The binder covers a patch of strands and neighboring loops on small ribosomal subunit protein bS6, from an unclassified Candidatus Cloacimonadota bacterium. Methionines and aromatic side chains share this surface with charged residues. The binder, a 63-residue minibinder, meets it with two helices and parts of two strands.

Target sequence: MIKDYELMIMYTPKLKPEEADLANEAALNQLKEAGAEIIKTDPWGKRMLAYPIDKLQEAYYYVNYLKLDSLAVKDIQASFNINEKMIRHMFVALDSK

Starting binder sequence: MKIIRIRLSYEALKYYFKKILREARKAKDEKEKRNLQNLVIAFWDAIDDQSEEKIATVKILVN

Here is the predicted structure of the unmutated complex.
């Protein structure tokens, strides 16, 4: 079933800004190959949050808005999980339809 | 500079994460948008830190 998703991805801070953009473009191309329609990409830039005892959160954050068959999500997640440039990702189903 | 700790159930954490993410998308003021985005990040970090715990702690940096 085709659903609307927000896909948040964290990329390693070791990348230069241009390299992070290219890494997200590669992820978008992989999504398109799986049948996704890319609606919008919202780059949040490099973010750092300081915690007293916990780890610092430093990464490039991208939120990608897309339509994708829900059956395709599992295989894409498996590929993202082994991607050395990606620290984390999360598919969020949108409220609309 | 302060760190505020909010304790939430895993279910509440996911609910507010989605809500704040949507509000960040809709925000027109750039300062508000950036603040909401930072809040999304804090909630996401708390989601990932949760294992079998029923209550998670969200750490929010405030000025």
């Amino acid at each position: 079933m085709i659903k609307d998703y927000e896909l948040m991805i964290m990329y390693t801070p070791k990348l230069k800004p241009e390299e992070a953009d290219l890494a997200n473009e590669a992820a978008l191309n992989q999504l398109k190959e799986a049948g996704a329609e890319i609606i919008k990409t919202d780059p949040w830039g490099k973010r750092m949050l300081a915690y007293p005892i916990d780890k610092l959160q430093e990464a490039y954050y991208y939120v990608n808005y897309l339509k994708l068959d829900s059956l395709a999500v599992k295989d894409i997640q498996a590929s993202f999980n082994i991607n050395e440039k990606m620290i984390r990702h999360m598919f969020v189903a949108l409220d609309s339809k | 500079m302060k760190i505020i700790r909010i304790r939430l159930s895993y279910e509440a954490l996911k609910y507010y994460f989605k809500k704040i993410l949507r509000e960040a998308r809709k925000a027109k003021d750039e300062k508000e948008k950036r603040n909401l985005q930072n809040l999304v990040i804090a909630f996401w970090d708390a989601i990932d830190d949760q294992s079998e715990e029923k209550i998670a702690t969200v750490k929010i940096l405030v000025n």

All structures and binding changes here are computed predictions rather than experimental observations. Each mutant is built on and compared with the current lead, the best design up to that point. Mutations always refer to the binder.

## Mutant 1: R25K

R25K leaves predicted binding essentially unchanged. In the first helix, Arg25 forms a salt bridge with target Glu6 and leans against target Tyr65. Lysine keeps the tyrosine contact but loses the bridge, which suggests that this charge pair contributes little. The starting design remains the current lead.

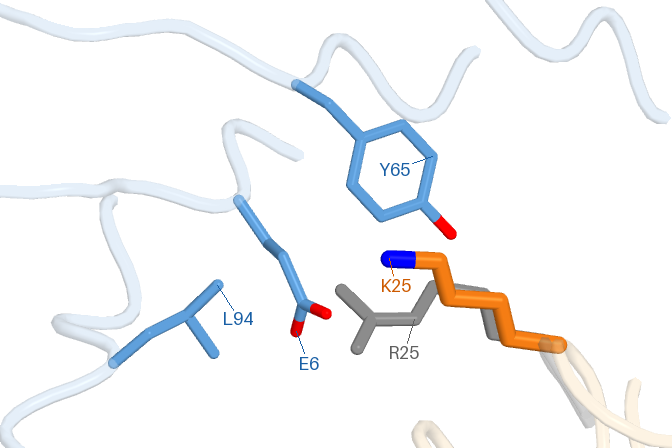
R25K near target Glu6 and Tyr65, with the old side chain in gray, the new one in orange and target residues in blue. Dashes in these pictures mark polar contacts in a single prediction; the description keeps to bonds found in a majority of the models.

## Mutant 2: Q37I and I41L

With Q37I and I41L, the binder is predicted to bind more weakly. Both sit in the second helix, against target Trp44 and Arg47. Isoleucine at 37 still touches both but cannot make glutamine's hydrogen bond to the arginine. Leucine at 41 lets go of both, retaining target Leu49 and Tyr61. Binder Arg34 and Asn38 also lose hold of Arg47. A looser grip around that arginine is a plausible cause, though neither mutation is isolated. Both are dropped.

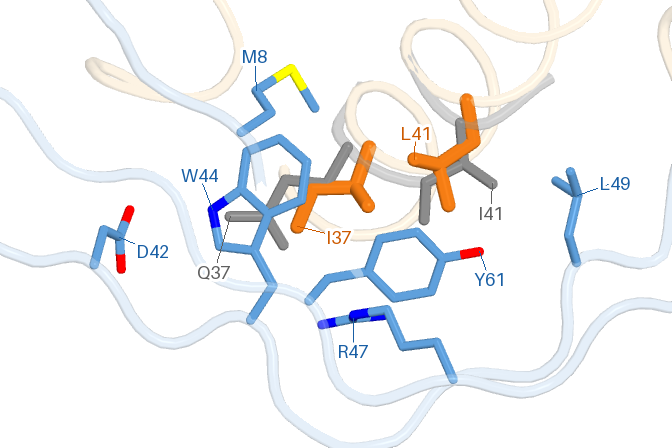
Q37I and I41L beside target Trp44, Arg47, Leu49 and Tyr61.

## Mutant 3: R25D and D49G

R25D with D49G is predicted to bind about as well as the current lead. Reversing the charge at 25 trades the target Glu6 bridge for one with target Lys40 and a hydrogen bond to Tyr65, while placing the aspartate near the target's like-charged Asp42. Glycine at 49 gives up only a glancing contact with target Lys55. Position 25 seems to accept either charge, and neither mutation is kept.

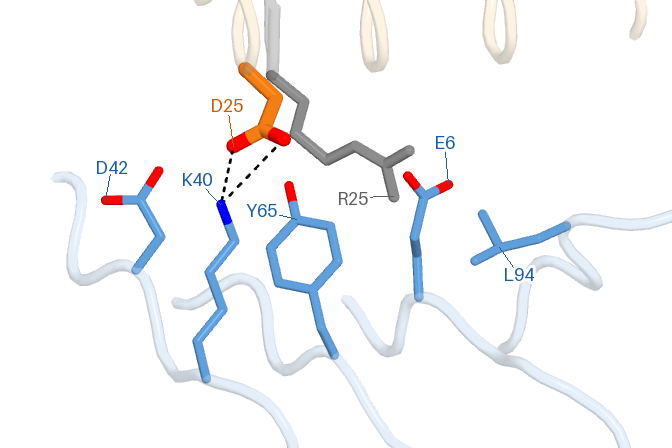
R25D among target Glu6, Lys40, Asp42 and Tyr65.

## Mutant 4: I20L, D45N and D48M

The combination of I20L, D45N and D48M is predicted to bind more tightly. Position 20 has no lasting target contact before or after. In the second helix, Asp45 and Asp48 both form salt bridges with target Arg88, and Asp45 also hydrogen-bonds to target Gln57. Asn45 instead hydrogen-bonds to target Arg88 and Tyr61 and touches Ile53, while the new methionine lies against target Arg88 and Met90. Binder Asp49 gains a hydrogen bond to target Tyr51.

Exposed salt bridges compete with water, so neutral hydrogen bonds and nonpolar contact may serve better here. The credit cannot be divided, and all three mutations enter the current lead.

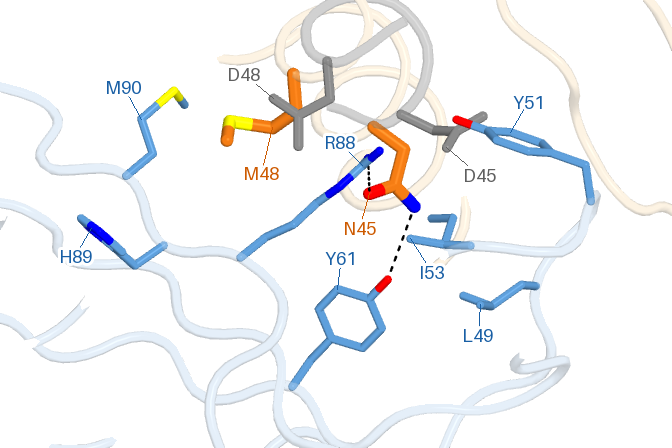
D45N and D48M with target Tyr51, Ile53, Tyr61, Arg88 and Met90.

## Mutant 5: Q37F and W44Q

Q37F plus W44Q is predicted to bind far more weakly, with no reliable placement of the binder on the target. In the current lead, binder Trp44 nestles among target Met8, Ile9, Met10, Tyr61, Arg88, His89 and Met90. A smaller, polar glutamine is unlikely to fill that space, and phenylalanine at 37 cannot hydrogen-bond to target Arg47. Either could be responsible, and both are discarded.

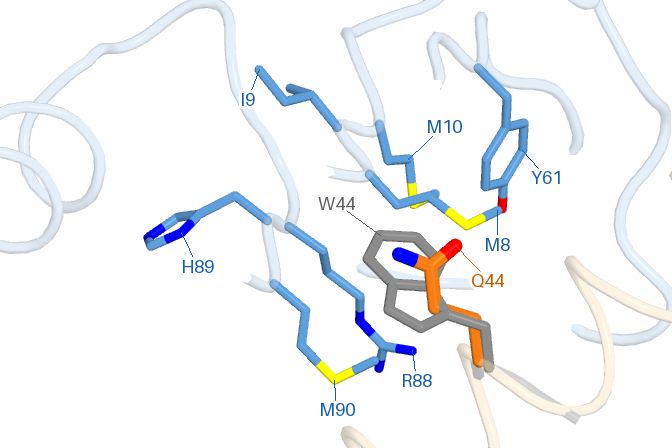
W44Q, laid onto the earlier design's pose, with target Met8, Met10, Tyr61, Arg88 and Met90.

## Mutant 6: S9P

S9P is predicted to tighten binding. Neither serine nor proline at this first-strand position holds a target contact, although binder Ile47 now reaches target Met90. Proline restricts the backbone and might steady the fold, but the contacts do not establish that. The mutation is carried forward.

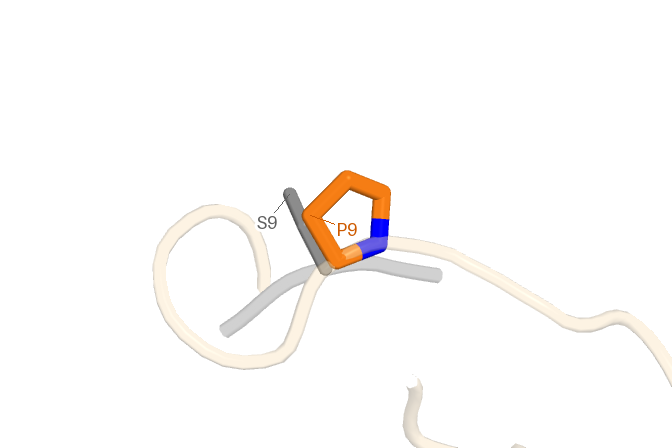
S9P, with no target residue close enough to draw.

## Mutant 7: E52G

The E52G mutant is predicted to bind more tightly. This loop position stays clear of the target with either residue. Elsewhere, binder Asn45 exchanges its hydrogen bond to target Tyr61 for contact with Tyr51, including a backbone hydrogen bond, and binder Ile47 and Met48 leave target Met90. Glycine's flexibility may let the adjoining helix settle differently. E52G joins the current lead.

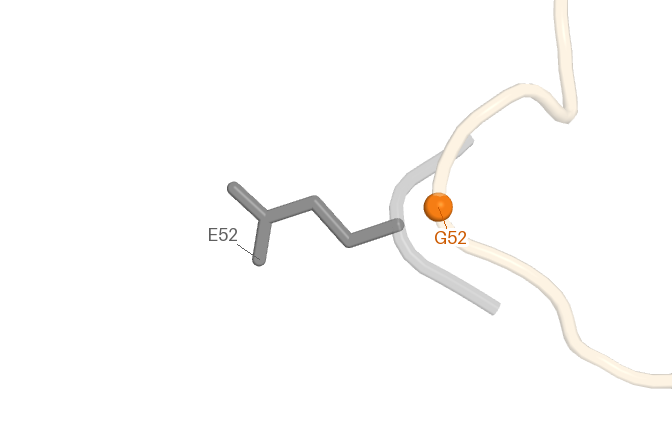
E52G, with no target residue within drawing range.

## Mutant 8: I60V

Predicted binding holds steady with I60V. Neither residue engages the target from this second-strand position, and valine keeps the beta-branched shape that suits strands. The current lead retains isoleucine.

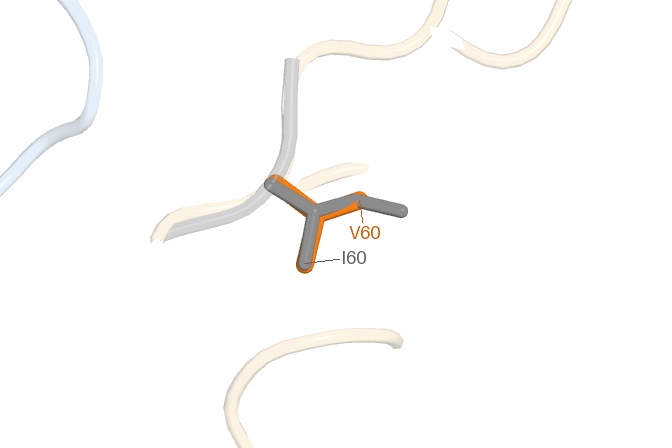
I60V, shown without target residues because none is close enough.

## Mutant 9: M1F and K59F

M1F and K59F together make no appreciable difference to predicted binding. The phenylalanines inherit the old partners, target Met48 for the N-terminal residue and target Tyr51 for position 59 in the second strand. Binder Asn45 loses touch with target Ile53. Aromatic rings seem to add little at these sites, and neither is adopted.

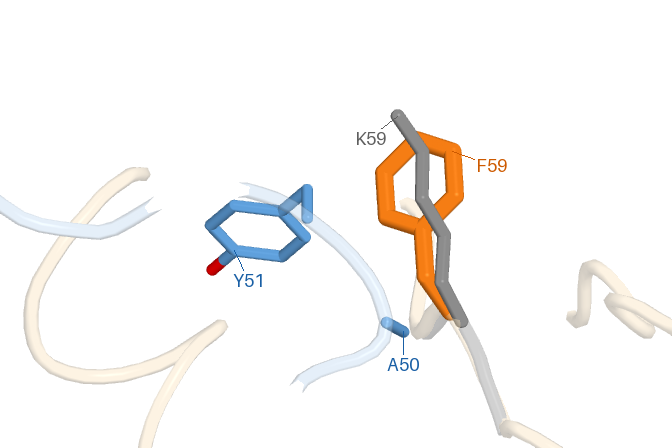
K59F next to target Ala50 and Tyr51.

## Mutant 10: S51P

S51P is expected to bind much as the current lead does. Serine and proline both lack a persistent target contact in this loop, so stiffening it here apparently offers nothing. Serine stays.

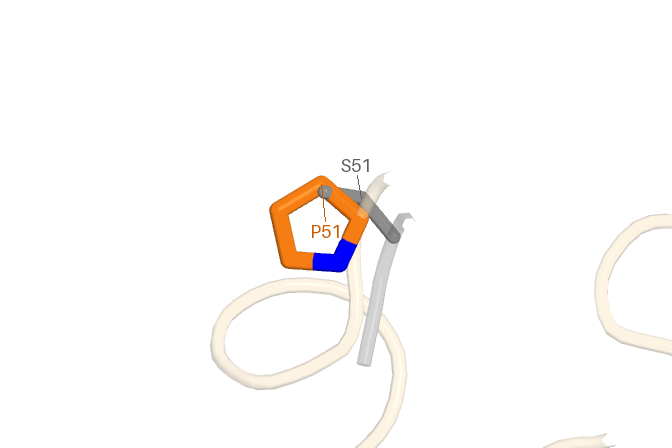
S51P, with no target residue near enough to appear.

## Mutant 11: V40W

V40W is predicted to bind much more weakly. Val40, in the second helix, rests against target Met8 and Trp44. Tryptophan touches the same residues, while binder Lys18 loses contact with target Val92. The likely explanation is crowding, with a large ring wedged into a space that suits valine. The mutation is rejected.

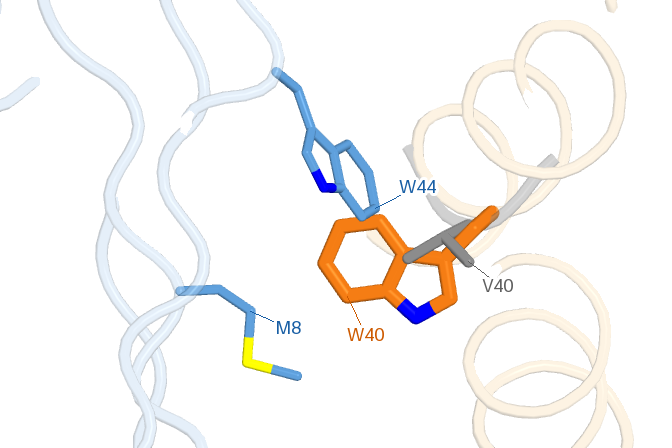
V40W against target Met8 and Trp44.

## Mutant 12: Q37F

On its own, Q37F causes a large predicted loss of binding. Gln37 lies against target Trp44 and Arg47 and hydrogen-bonds to the arginine, whereas phenylalanine keeps only the tryptophan contact. Binder Lys33 also ends up near the like-charged target Lys40. This site appears to need a slim, polar side chain, so glutamine stays. The result also means that mutant 5 cannot be blamed on W44Q alone.

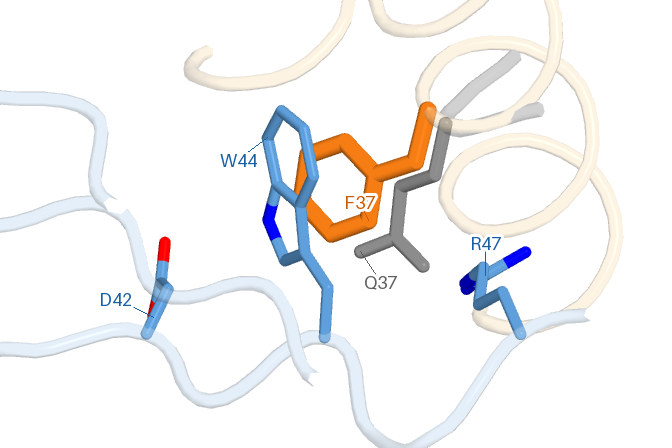
Q37F with target Asp42, Trp44 and Arg47.

## Mutant 13: F17S, W44Y and N45V

F17S, W44Y and N45V together are predicted to bind far more weakly. Phe17, in the first helix, covers target Met8, Met90 and Val92, and serine loses them all. Tyrosine at 44 reaches only target Met8 and Met90, a fraction of tryptophan's footprint. Valine at 45 stays against target Tyr51 and Ile53 but loses the hydrogen bonds to Tyr51 and Arg88. Reduced nonpolar burial and lost polar contacts could both contribute. None of the mutations is kept.

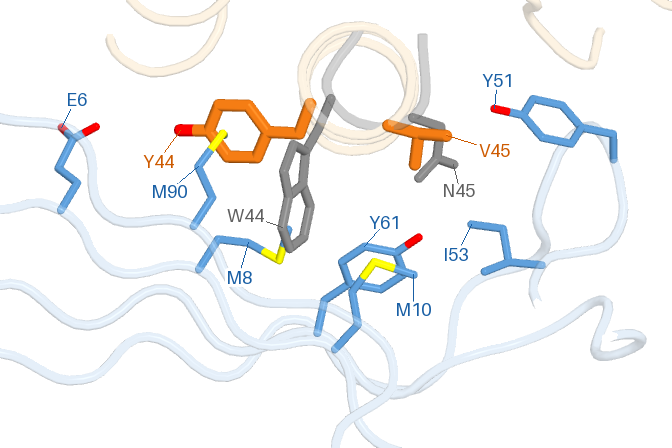
W44Y and N45V with target Met8, Met10, Tyr51, Ile53, Tyr61 and Met90.

## Mutant 14: K33Q and I41L

The pair K33Q and I41L is predicted to weaken binding sharply. Position 33 has no stable target contact either way. Leucine at 41 keeps isoleucine's partners, target Trp44, Arg47 and Tyr61, and adds Leu49. However, binder Val40 loses target Met8, and binder Asn45 loses target Ile53 and its backbone hydrogen bond to Tyr51. Leucine's different branching may shift the helix. That would fit mutant 2, but I41L is never tested alone. The current lead stands.

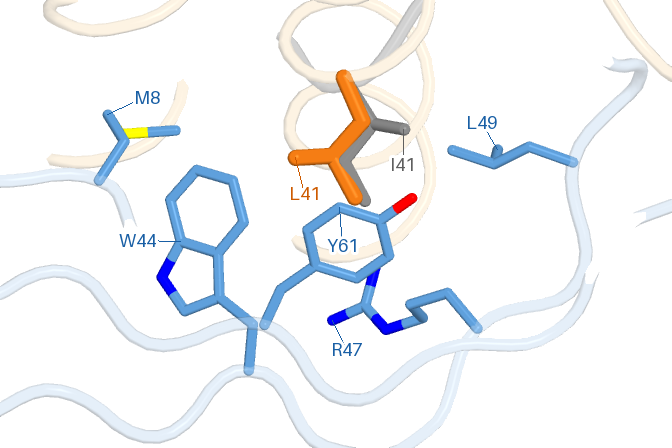
I41L among target Trp44, Arg47, Leu49 and Tyr61.

## Mutant 15: L21P and N38R

With L21P and N38R, the binder is predicted to bind much more weakly. Leu21 touches target Glu6, Trp44 and Val63, whereas proline keeps only Glu6 and is liable to distort the first helix. Asn38 hydrogen-bonds to target Arg47, but arginine at 38 makes no lasting contact, perhaps because the two positive charges repel. Either change could be costly, and both are set aside.

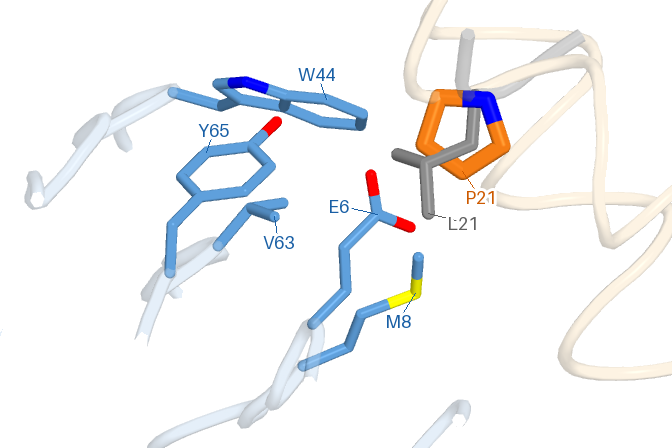
L21P near target Glu6, Trp44 and Val63.

## Mutant 16: L61F

Predicted binding is far weaker with L61F. From the second strand, Leu61 contacts target Met48 and Ala50, and phenylalanine retains only Ala50. Binder Asn45 and Asp49 also lose some of their hold on the target loop bearing Tyr51 and Ile53. The rigid ring probably fits poorly and disturbs the nearby interface, so leucine is retained.

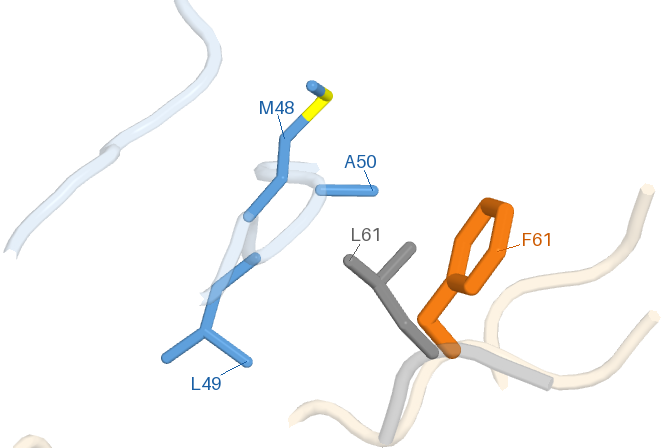
L61F beside target Met48, Leu49 and Ala50.

## Mutant 17: L13V and A42G

L13V with A42G is predicted to bind more tightly. The positions lie in the first and second helices, respectively, and neither has a sustained target contact before or after. Binder Ile3 gains contact with target Ala50. The smaller side chains might adjust the binder's internal packing, but both substitutions usually disfavor helices, and the contacts leave the gain largely unexplained. Both enter the current lead.

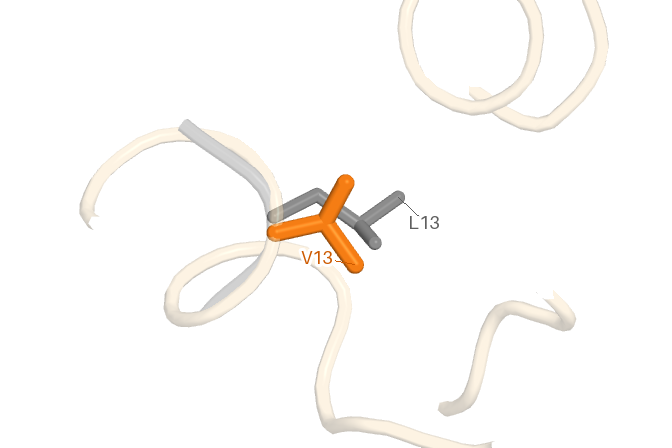
L13V, with no target residue close enough to show.

## Mutant 18: Y15F

Y15F has no clear effect on predicted binding. It removes a hydroxyl from a first-helix residue that has no consistent target contact with or without it. The current lead keeps tyrosine.

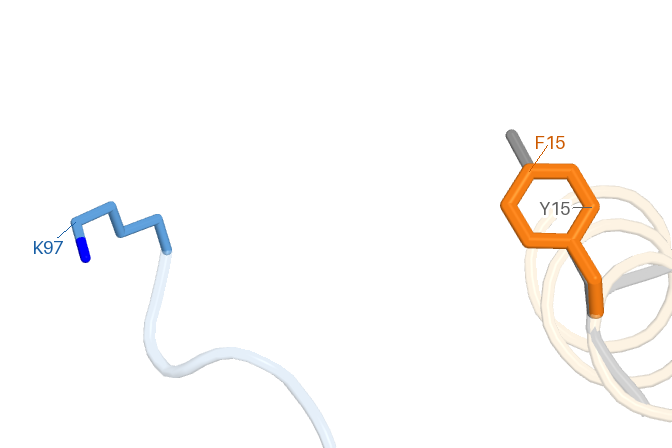
Y15F with target Lys97.

## Mutant 19: Q37Y and N45M

Q37Y combined with N45M is predicted to bind far more weakly. Tyrosine at 37 touches target Trp44 and Arg47 but loses glutamine's hydrogen bond. Methionine at 45 spreads across target Leu49, Ala50, Tyr51 and Ile53, keeping the backbone hydrogen bond to Tyr51 but losing the bond to Arg88. Given the Q37F result, the ring at 37 is a reasonable suspect, although N45M may contribute. Neither is kept.

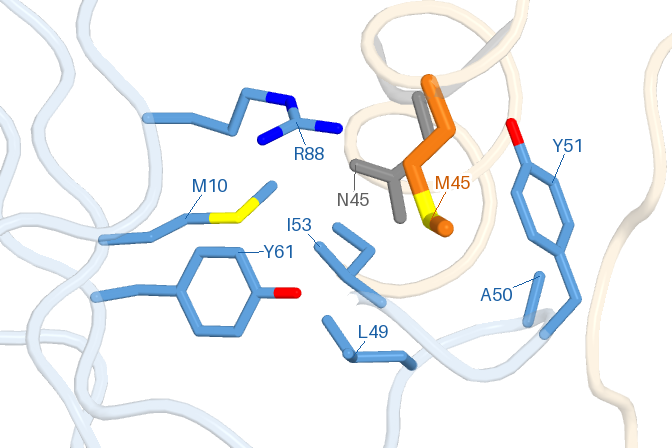
N45M with target Leu49, Ala50, Tyr51, Ile53 and Arg88.

## The final design and what the target wants

The best design is mutant 17, which carries S9P, L13V, I20L, A42G, D45N, D48M and E52G. It is predicted to bind far more tightly than the starting design, with a confidently modelled interface.

Final binder sequence: MKIIRIRLPYEAVKYYFKKLLREARKAKDEKEKRNLQNLVIGFWNAIMDQSGEKIATVKILVN

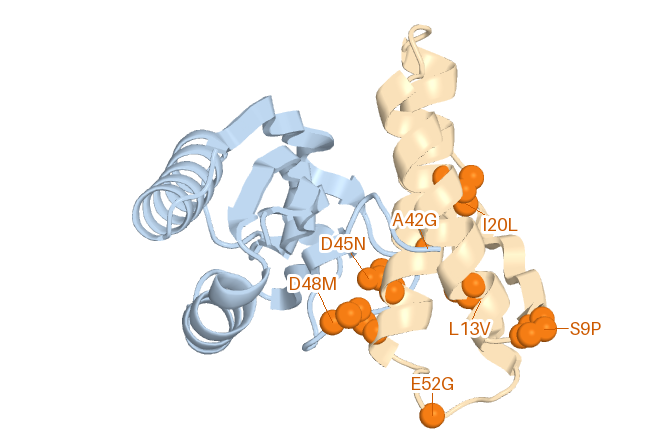
The final complex, with the target in pale blue, the binder in pale orange and side chains that differ from the start as orange spheres.

The predictions favor a nonpolar center. Binder Phe17 and Trp44 cover the area around target Met8 and Met90, while Leu21, Val40 and Ile41 fit against target Trp44. The two aromatics look worth preserving, although they are only ever replaced alongside other mutations. Position 40 favors a compact side chain, and at 61 leucine suits the area by target Met48 and Ala50 better than phenylalanine.

Around that center, the predictions favor neutral hydrogen-bonding side chains: binder Gln37 and Asn38 for target Arg47, and Asn45 for target Arg88 and Tyr51, with binder Met48 resting against Arg88. Binder positions 1, 25 and 59 appear more tolerant. Changes away from the interface, such as Pro9 and Gly52, can also improve predicted binding.

The clearest things to avoid are bulky rings at 37, 40 and 61. Shrinking the central aromatics, leucine at 41, proline at 21, arginine at 38 and nonpolar residues at 45 also look risky, on the less certain evidence of combined mutations.